The target is an SRPBCC family protein from an unclassified Streptomyces.

Target sequence: MPDFEFSTHIDAPIERAWSVVSDIGGWPELTPSIDSVESLDTDSVLVGNRFSIKQPKLRQAVWTVTEIREGHSFTWESKSGGITTRGVHALTEENGGVKLTLSVHQSGVLAGIVGVLAGSTTRRYLSLEGNGIKKHSEQAAS

Starting binder: SMKREKAEYLIYEIEQMLKNKPIPPEKKRVANISLKMVRQQMKEGADLDFIILILYLTIDYIQ

A model of the two together, with the target as the first chain:
């Protein structure tokens, strides 16, 4: 069960939503919760590929893709100190479009206190990211 | 080390905030738990960069 989760409905085909979700390098343009993204391997969402991500008020973090269901979801992890943070971006078809689910789970000796201290920021950043993905997915393809 | 000195300074700063500012009791409780955990982790040799991050998160939490 994740520590934090945000879900929203996207009025767009799953293929369009996936193209937005999987374009990690483009995320700074769709959400104020991400300042920058640097691909450390390739630009693609592939198991083992790493992305260096800076978010406001947070330390720059390296995220490694650990699982992908092409066109539907990916999982990645970041490790810092004694904490492993696992994030999931998942799309499921539903009536009239797709459901986007963003989830975060933290494990490690300090995960409990970090979750309390940073909980409101984490929830806010997930909603900003999810709403940014929704907005861009629903825009007409140019 | 400079990182250990930074962590001790941040701990001191948090203690001063808890003493001198009108902080809600539930936030004081969480901050004191955070400080207790930080001090134990420093004794156990935890990564000081991560300790410093938790201390900054604690400051943001009680402001």

All structures and outcomes described here were predicted by computation, and none was measured in an experiment.

## Step 1: Positions 34, 53 and 54

The starting binder served as the first parent, the best design so far, and received the swaps S34->Y + L53->D + I54->Y. In its second helix, S34 had rested on target I113. In its third, L53 had lain against target R59, and I54 against target L110 and V114. The calculation strongly disfavored the variant. It could not be placed reliably on the target, so its contacts were unknown. Crowding by the tyrosines and the loss of a nonpolar side chain at 53 were both possible causes.

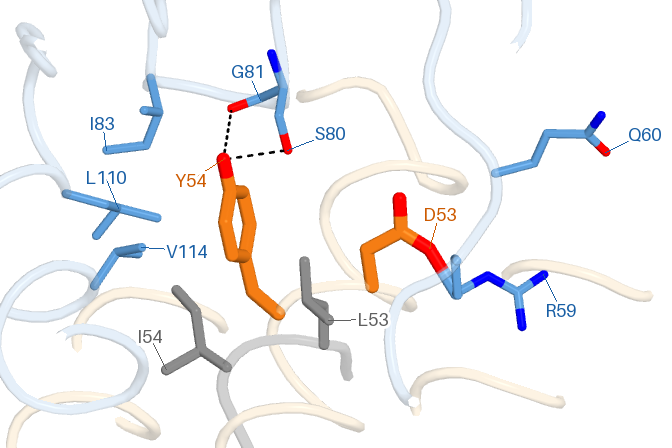
Binder swaps I54->Y + L53->D, with old side chains in gray, new ones in orange and target residues, including R59, L110 and V114, in blue. In every panel, a dashed line is a polar contact in that particular model; a bond that most other predictions lack is treated as absent in the text.

## Step 2: Positions 33, 34 and 50

I33->V + S34->E altered helix 2, where I33 had grazed target I113 and S34 had leaned on it. With them came F50->W in helix 3, whose phenyl ring had sat among target S80, G81, I83 and L110. This design was far less likely to bind than the parent, by the model. No dependable complex emerged. A charge beside a hydrophobic residue or an oversized ring may have been responsible.

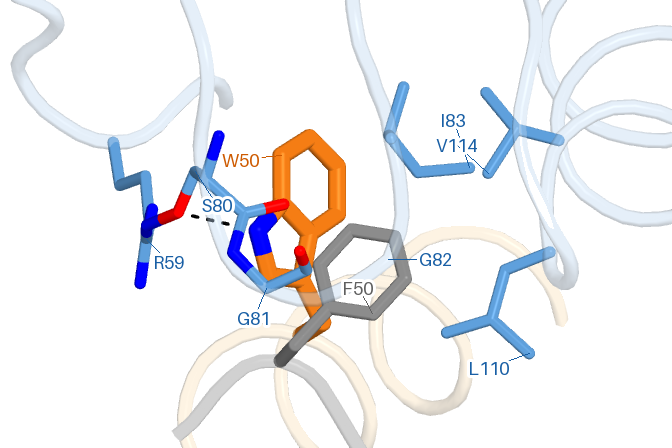
Binder swap F50->W near target S80, G81, I83 and L110.

## Step 3: Positions 30, 37 and 50

V30->F + M37->V + F50->I exchanged nonpolar residues for others of different shape. In helix 2, V30 had touched target V116, and M37 had spanned target L110 and I113, while F50 had occupied the site around target G81. The variant underperformed in silico. Binder F30 reached target I113, V116 and L117, and binder L57 gained target V114. However, V37 lost target L110, I50 lost target S80, and S34 came away from target I113. The added packing apparently did not compensate for these losses.

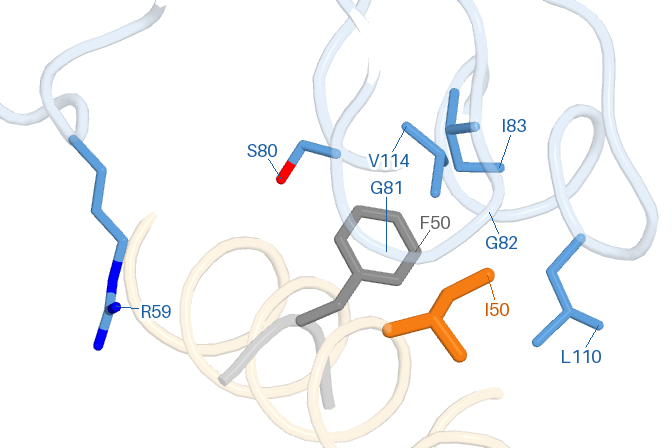
Binder swap F50->I with target S80, G81, I83 and L110.

## Step 4: Positions 37, 49 and 50

In M37->W + D49->Y + F50->K, the methionine had covered target L110 and I113, the helix 3 aspartate had made a backbone hydrogen bond with target R59, and the phenylalanine had nestled by target I83 and L110. The modelled interface deteriorated severely, and the binder's position became uncertain. Burying a charged lysine in a largely nonpolar site was a plausible cost, although the new aromatic rings could also have interfered.

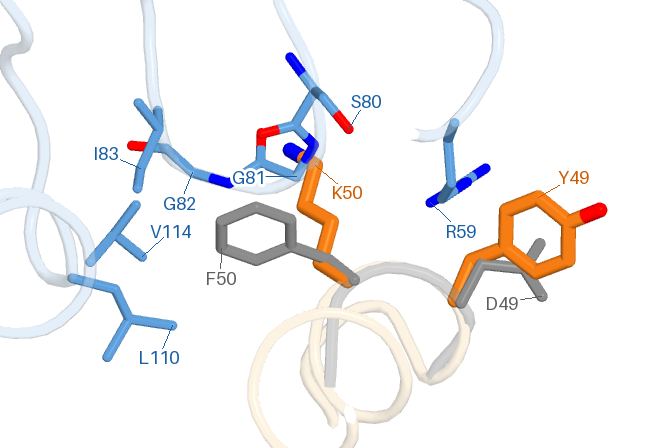
Binder swaps F50->K + D49->Y, overlaid on the parent's pose, with target R59, G81, I83 and L110.

## Step 5: Positions 47 and 49

D47->E + D49->S lengthened a binder loop residue that had no stable partner and replaced the aspartate bonded to target R59. Predicted binding was essentially unchanged, and the parent was retained. E47 brushed target G81, while S49 still formed a hydrogen bond to target R59. Position 49 therefore seemed not to require a negative charge.

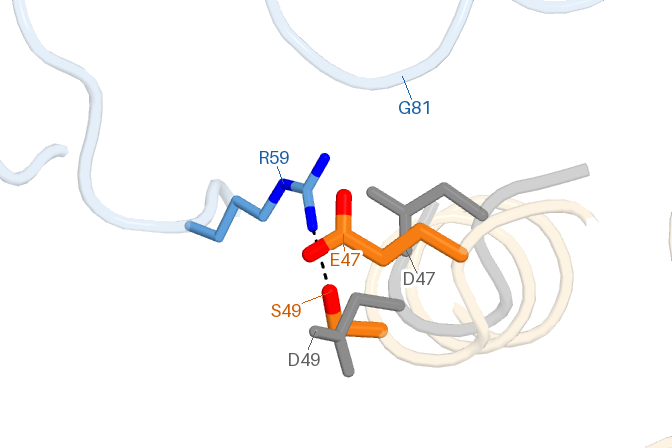
Binder swaps D49->S + D47->E beside target R59 and G81.

## Step 6: Positions 37, 41 and 49

The next swaps were M37->K + Q41->M + D49->Y. Both helix 2 residues had packed against target L110, with M37 also meeting target I113, and D49 had bonded to target R59. The combination was expected to reduce affinity sharply. K37 kept only target I113, M41 stayed on target L110, and binder F50 lost target I83. Y49 lay against target R59 and hydrogen-bonded to it and to target S80. These polar contacts probably could not repay the disturbance of the hydrophobic packing.

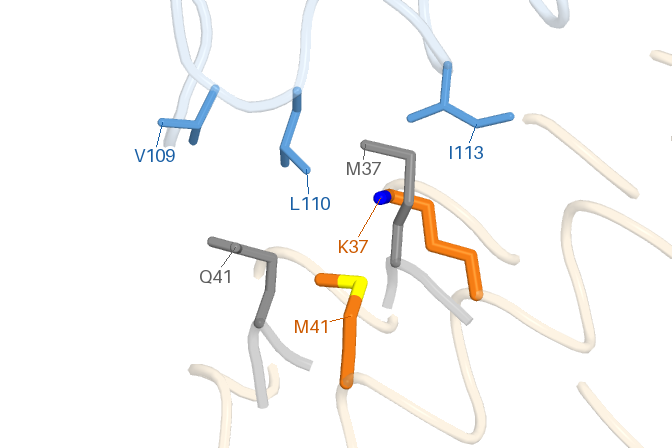
Binder swaps M37->K + Q41->M with target V109, L110 and I113.

## Step 7: Positions 34 and 41

S34->G + Q41->N shortened the helix 2 residues that had rested on target I113 and L110, respectively. The variant fell far below the parent in silico. G34 only skimmed target I113, and N41 scarcely reached target V109 and L110, although binder F50 gained target V114. Even polar side chains thus appeared to supply useful packing. Glycine, with its flexible backbone, may also have loosened the helix.

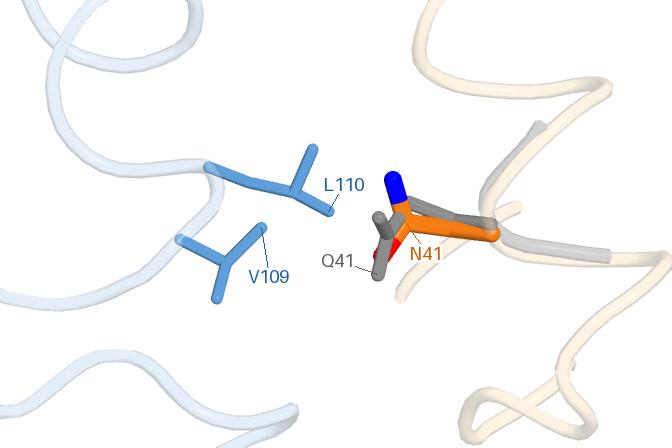
Binder swap Q41->N next to target V109 and L110.

## Step 8: Positions 5, 21 and 26

E5->D + K21->R + E26->Y affected helix 1, a loop and helix 2, at sites with no lasting contact with the target. The calculation rated the variant about level with the parent, which stayed in place. None of the new residues engaged the target either, which probably explained the indifference.

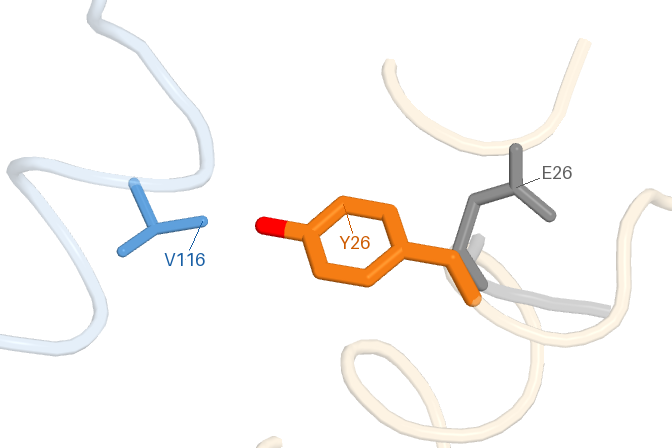
Binder swap E26->Y, shown with target V116.

## Step 9: Positions 47, 49 and 50

D47->Y + D49->V + F50->W remodelled the start of helix 3 and the preceding loop. D47 had lacked a steady partner, D49 had bonded to target R59, and F50 had touched target S80, G81, I83 and L110. By the model, binding became much less likely. Y47 remained unengaged, and V49 packed against target R59 without the hydrogen bond. W50 bonded to target S80 and lay on S80 and G81, but gave up target I83 and L110. The larger indole may have been unable to settle into the nonpolar part of the site.

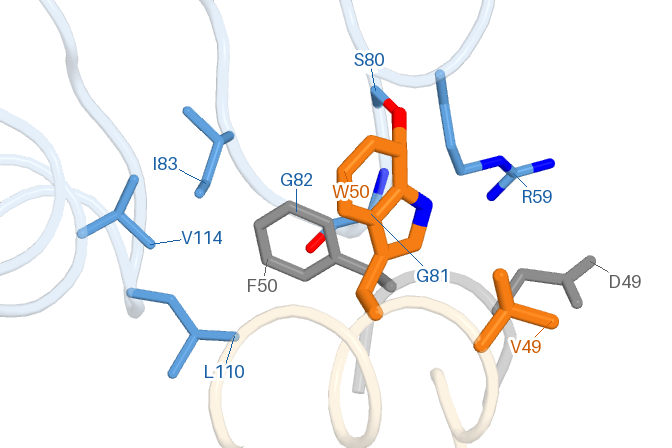
Binder swaps F50->W + D49->V with target R59, S80, G81, I83 and L110.

## Step 10: Positions 49, 54 and 58

D49->H + I54->F + T58->V ran along helix 3, where the original residues had, in turn, bonded to target R59, packed against target L110 and V114, and grazed target L117. The design was heavily disfavored by the calculation. F54 spread over target L110, I113, V114 and L117, and V58 settled on L117. Meanwhile, H49 lost its hold on the target, and binder S34 and Q41 parted from target I113 and L110. The ring at 54 may have wedged helix 2 away.

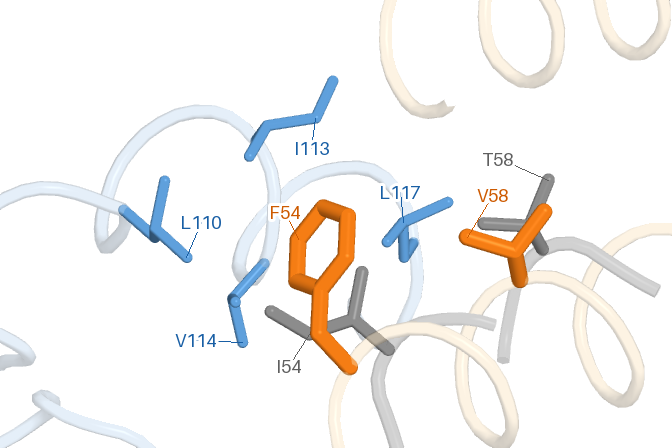
Binder swaps I54->F + T58->V with target L110, I113, V114 and L117.

## Step 11: Positions 30, 37 and 50

V30->Y + M37->F + F50->H replaced the residues that had faced target V116, target L110 and I113, and the site around target I83. A large drop in affinity was predicted. Y30 and F37 kept their predecessors' partners. H50 bonded to the backbone of target G81 and touched target L110, but no longer packed against S80 or I83. Binder Q41 also lost target L110, and binder I54 lost target V114. As in step 9, a new hydrogen bond seemed a poor exchange for nonpolar packing, though the swaps could not be judged separately.

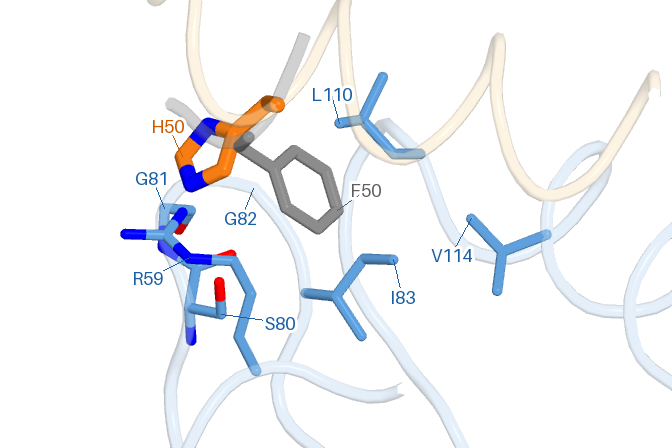
Binder swap F50->H among target S80, G81, I83 and L110.

## Step 12: Positions 30, 47 and 57

Before V30->Y + D47->E + L57->G, the valine had met target V116, the aspartate had been unengaged, and the helix 3 leucine had covered target L117 and A118. The variant underperformed by a wide margin in silico, with no trustworthy bound arrangement. Glycine was a reasonable suspect, since it removed a hydrophobic side chain and tends to destabilize helices, but the tyrosine could not be cleared.

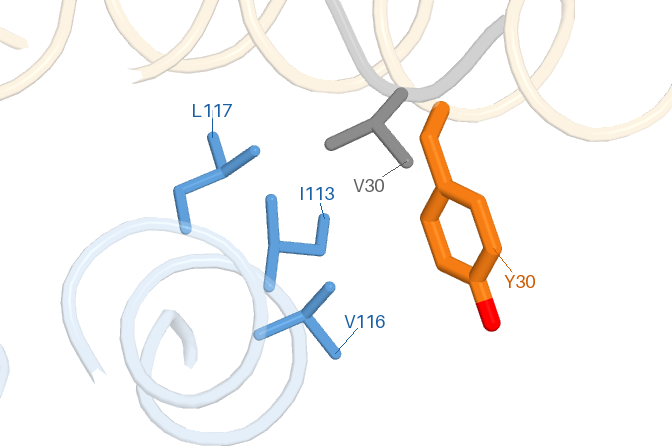
Binder swap V30->Y near target I113, V116 and L117.

## Step 13: Positions 37 and 49

M37->F + D49->Y put aromatic rings in place of the methionine on target L110 and I113 and the aspartate at target R59. The model judged this design far less likely to bind. Its placement was too uncertain for contacts to explain the result. Each swap had already appeared in a strongly disfavored variant, but neither had been tested alone.

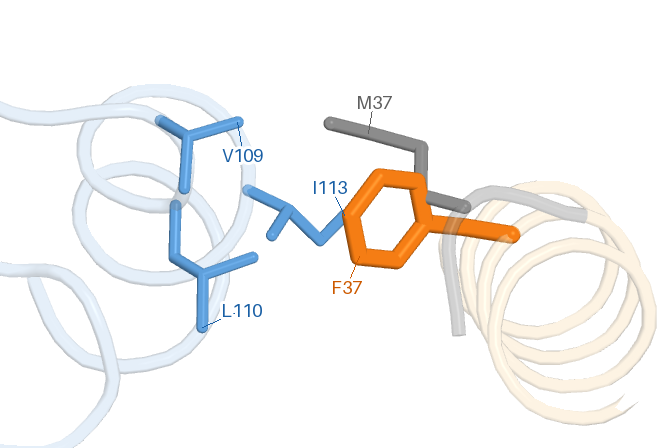
Binder swap M37->F with target V109, L110 and I113.

## Step 14: Positions 53 and 54

L53->F + I54->V enlarged the helix 3 residue lying on target R59 and trimmed its neighbor, which had pressed on target L110 and V114. The modelled interface improved greatly, and the variant became the parent. F53 packed against both L58 and R59 of the target loop, whereas V54 made only light contact with target L110, V114 and L117. Binder I33 now rested on target I113, and binder Q41 on target V109. The broad phenyl ring plausibly suited the surface offered by a leucine and the long side chain of an arginine, although this step alone could not apportion the credit.

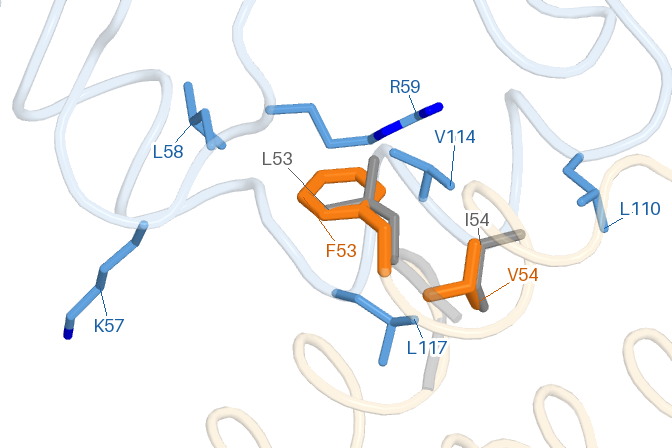
Binder swaps I54->V + L53->F with target L58, R59, L110, V114 and L117.

## Step 15: Positions 30, 54 and 57

The new parent received V30->L + V54->F + L57->F. V30 had touched target V116, V54 had skimmed target L110, V114 and L117, and L57 had lain on target L117 and A118. These swaps were expected to reduce affinity greatly. No reliable complex was obtained. Enlarging all these side chains at once may have left too little room for the target helix.

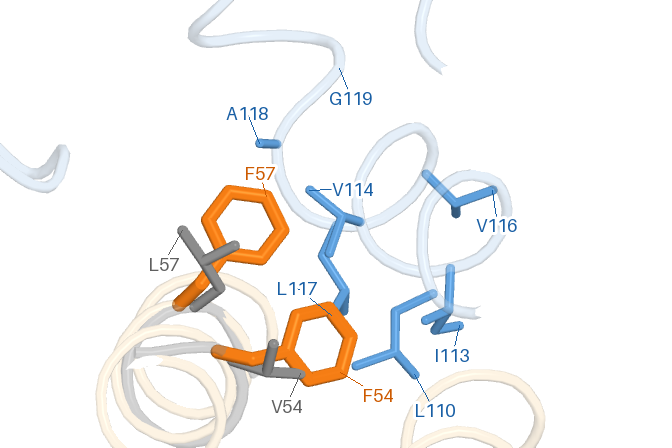
Binder swaps L57->F + V54->F, overlaid on the parent's pose, with target L110, V114, L117 and A118.

## Step 16: Positions 49 and 54

D49->S + V54->I changed residues that in the parent only grazed target R59 and the target helix, respectively. The calculation showed no clear preference, and the parent was kept. S49 remained at the fringe of target R59, I54 regained its packing on target L110 and V114, and binder Q41 lost target V109. Since isoleucine could return at little apparent cost, F53 was the likelier source of the gain in step 14.

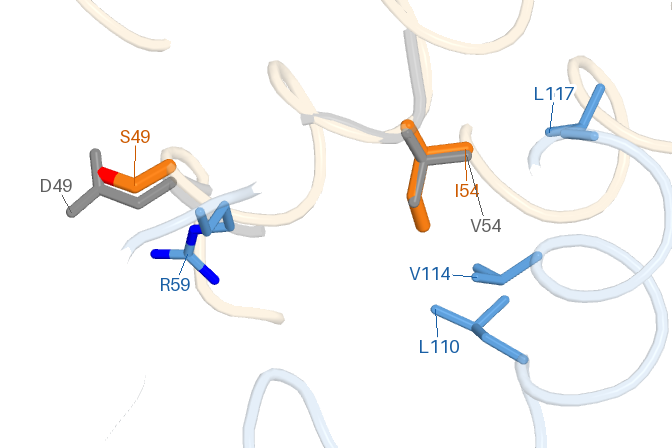
Binder swaps V54->I + D49->S with target R59, L110, V114 and L117.

## Step 17: Positions 4, 35 and 56

R4->T + L35->I + Y56->R changed one residue in each binder helix, none of them in steady contact with the target. The variant outperformed the parent in silico and replaced it. The new residues made no stable target contacts either, and binder Q41 lost target V109, so the contacts did not explain the gain. An effect on the binder's own fold or surface was possible.

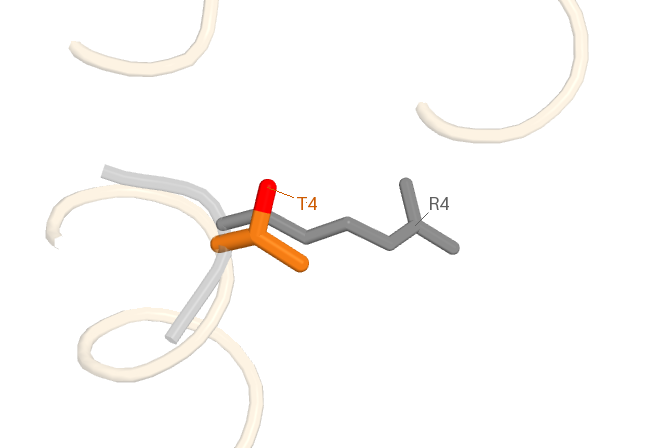
Binder swap R4->T, with no target residue close enough to be drawn.

## What the predictions favored

The best design came from step 17 and was far more likely to bind than the starting binder, by the model. It carried R4->T + L35->I + L53->F + I54->V + Y56->R.

Final binder: SMKTEKAEYLIYEIEQMLKNKPIPPEKKRVANISIKMVRQQMKEGADLDFIIFVLRLTIDYIQ

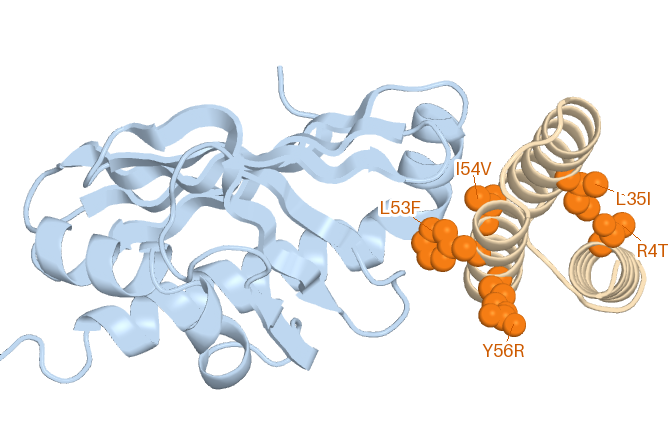
The whole final complex, with the target in pale blue, the binder in pale orange and the side chains that differ from the start as orange spheres.

The predictions favored a mostly nonpolar face, formed by binder helices 2 and 3, laid along the target helix from L110 to A118. On helix 2, V30 met target V116, S34 met I113, M37 bridged L110 and I113, and Q41 reached L110. This suggested a modest aliphatic residue at 30, a small side chain at 34, and long, flexible, uncharged ones at 37 and 41. On helix 3, leucine at 57 covered target L117 and A118, while Y61, which was never varied, covered target V116 and L117.

Phenylalanine was preferred facing the target loops. Binder F50 fitted among target R59, S80, G81, I83 and L110, and every variant that replaced it was disfavored. Binder F53, on target L58 and R59, was the best-supported improvement. Nearby, binder D47 formed a salt bridge with target R59 in the final model. Position 49 accepted aspartate or serine, and position 54 valine or isoleucine.

The calculations disfavored designs with aromatic rings at binder positions 30, 37, 49 or 54, new charges at 34, 37, 50 or 53, or glycine in the contacting helices. These swaps always came with others, so each warning remained an inference. Added contacts or hydrogen bonds did not improve predicted binding when they came at the expense of the original packing on target I83, L110 and I113.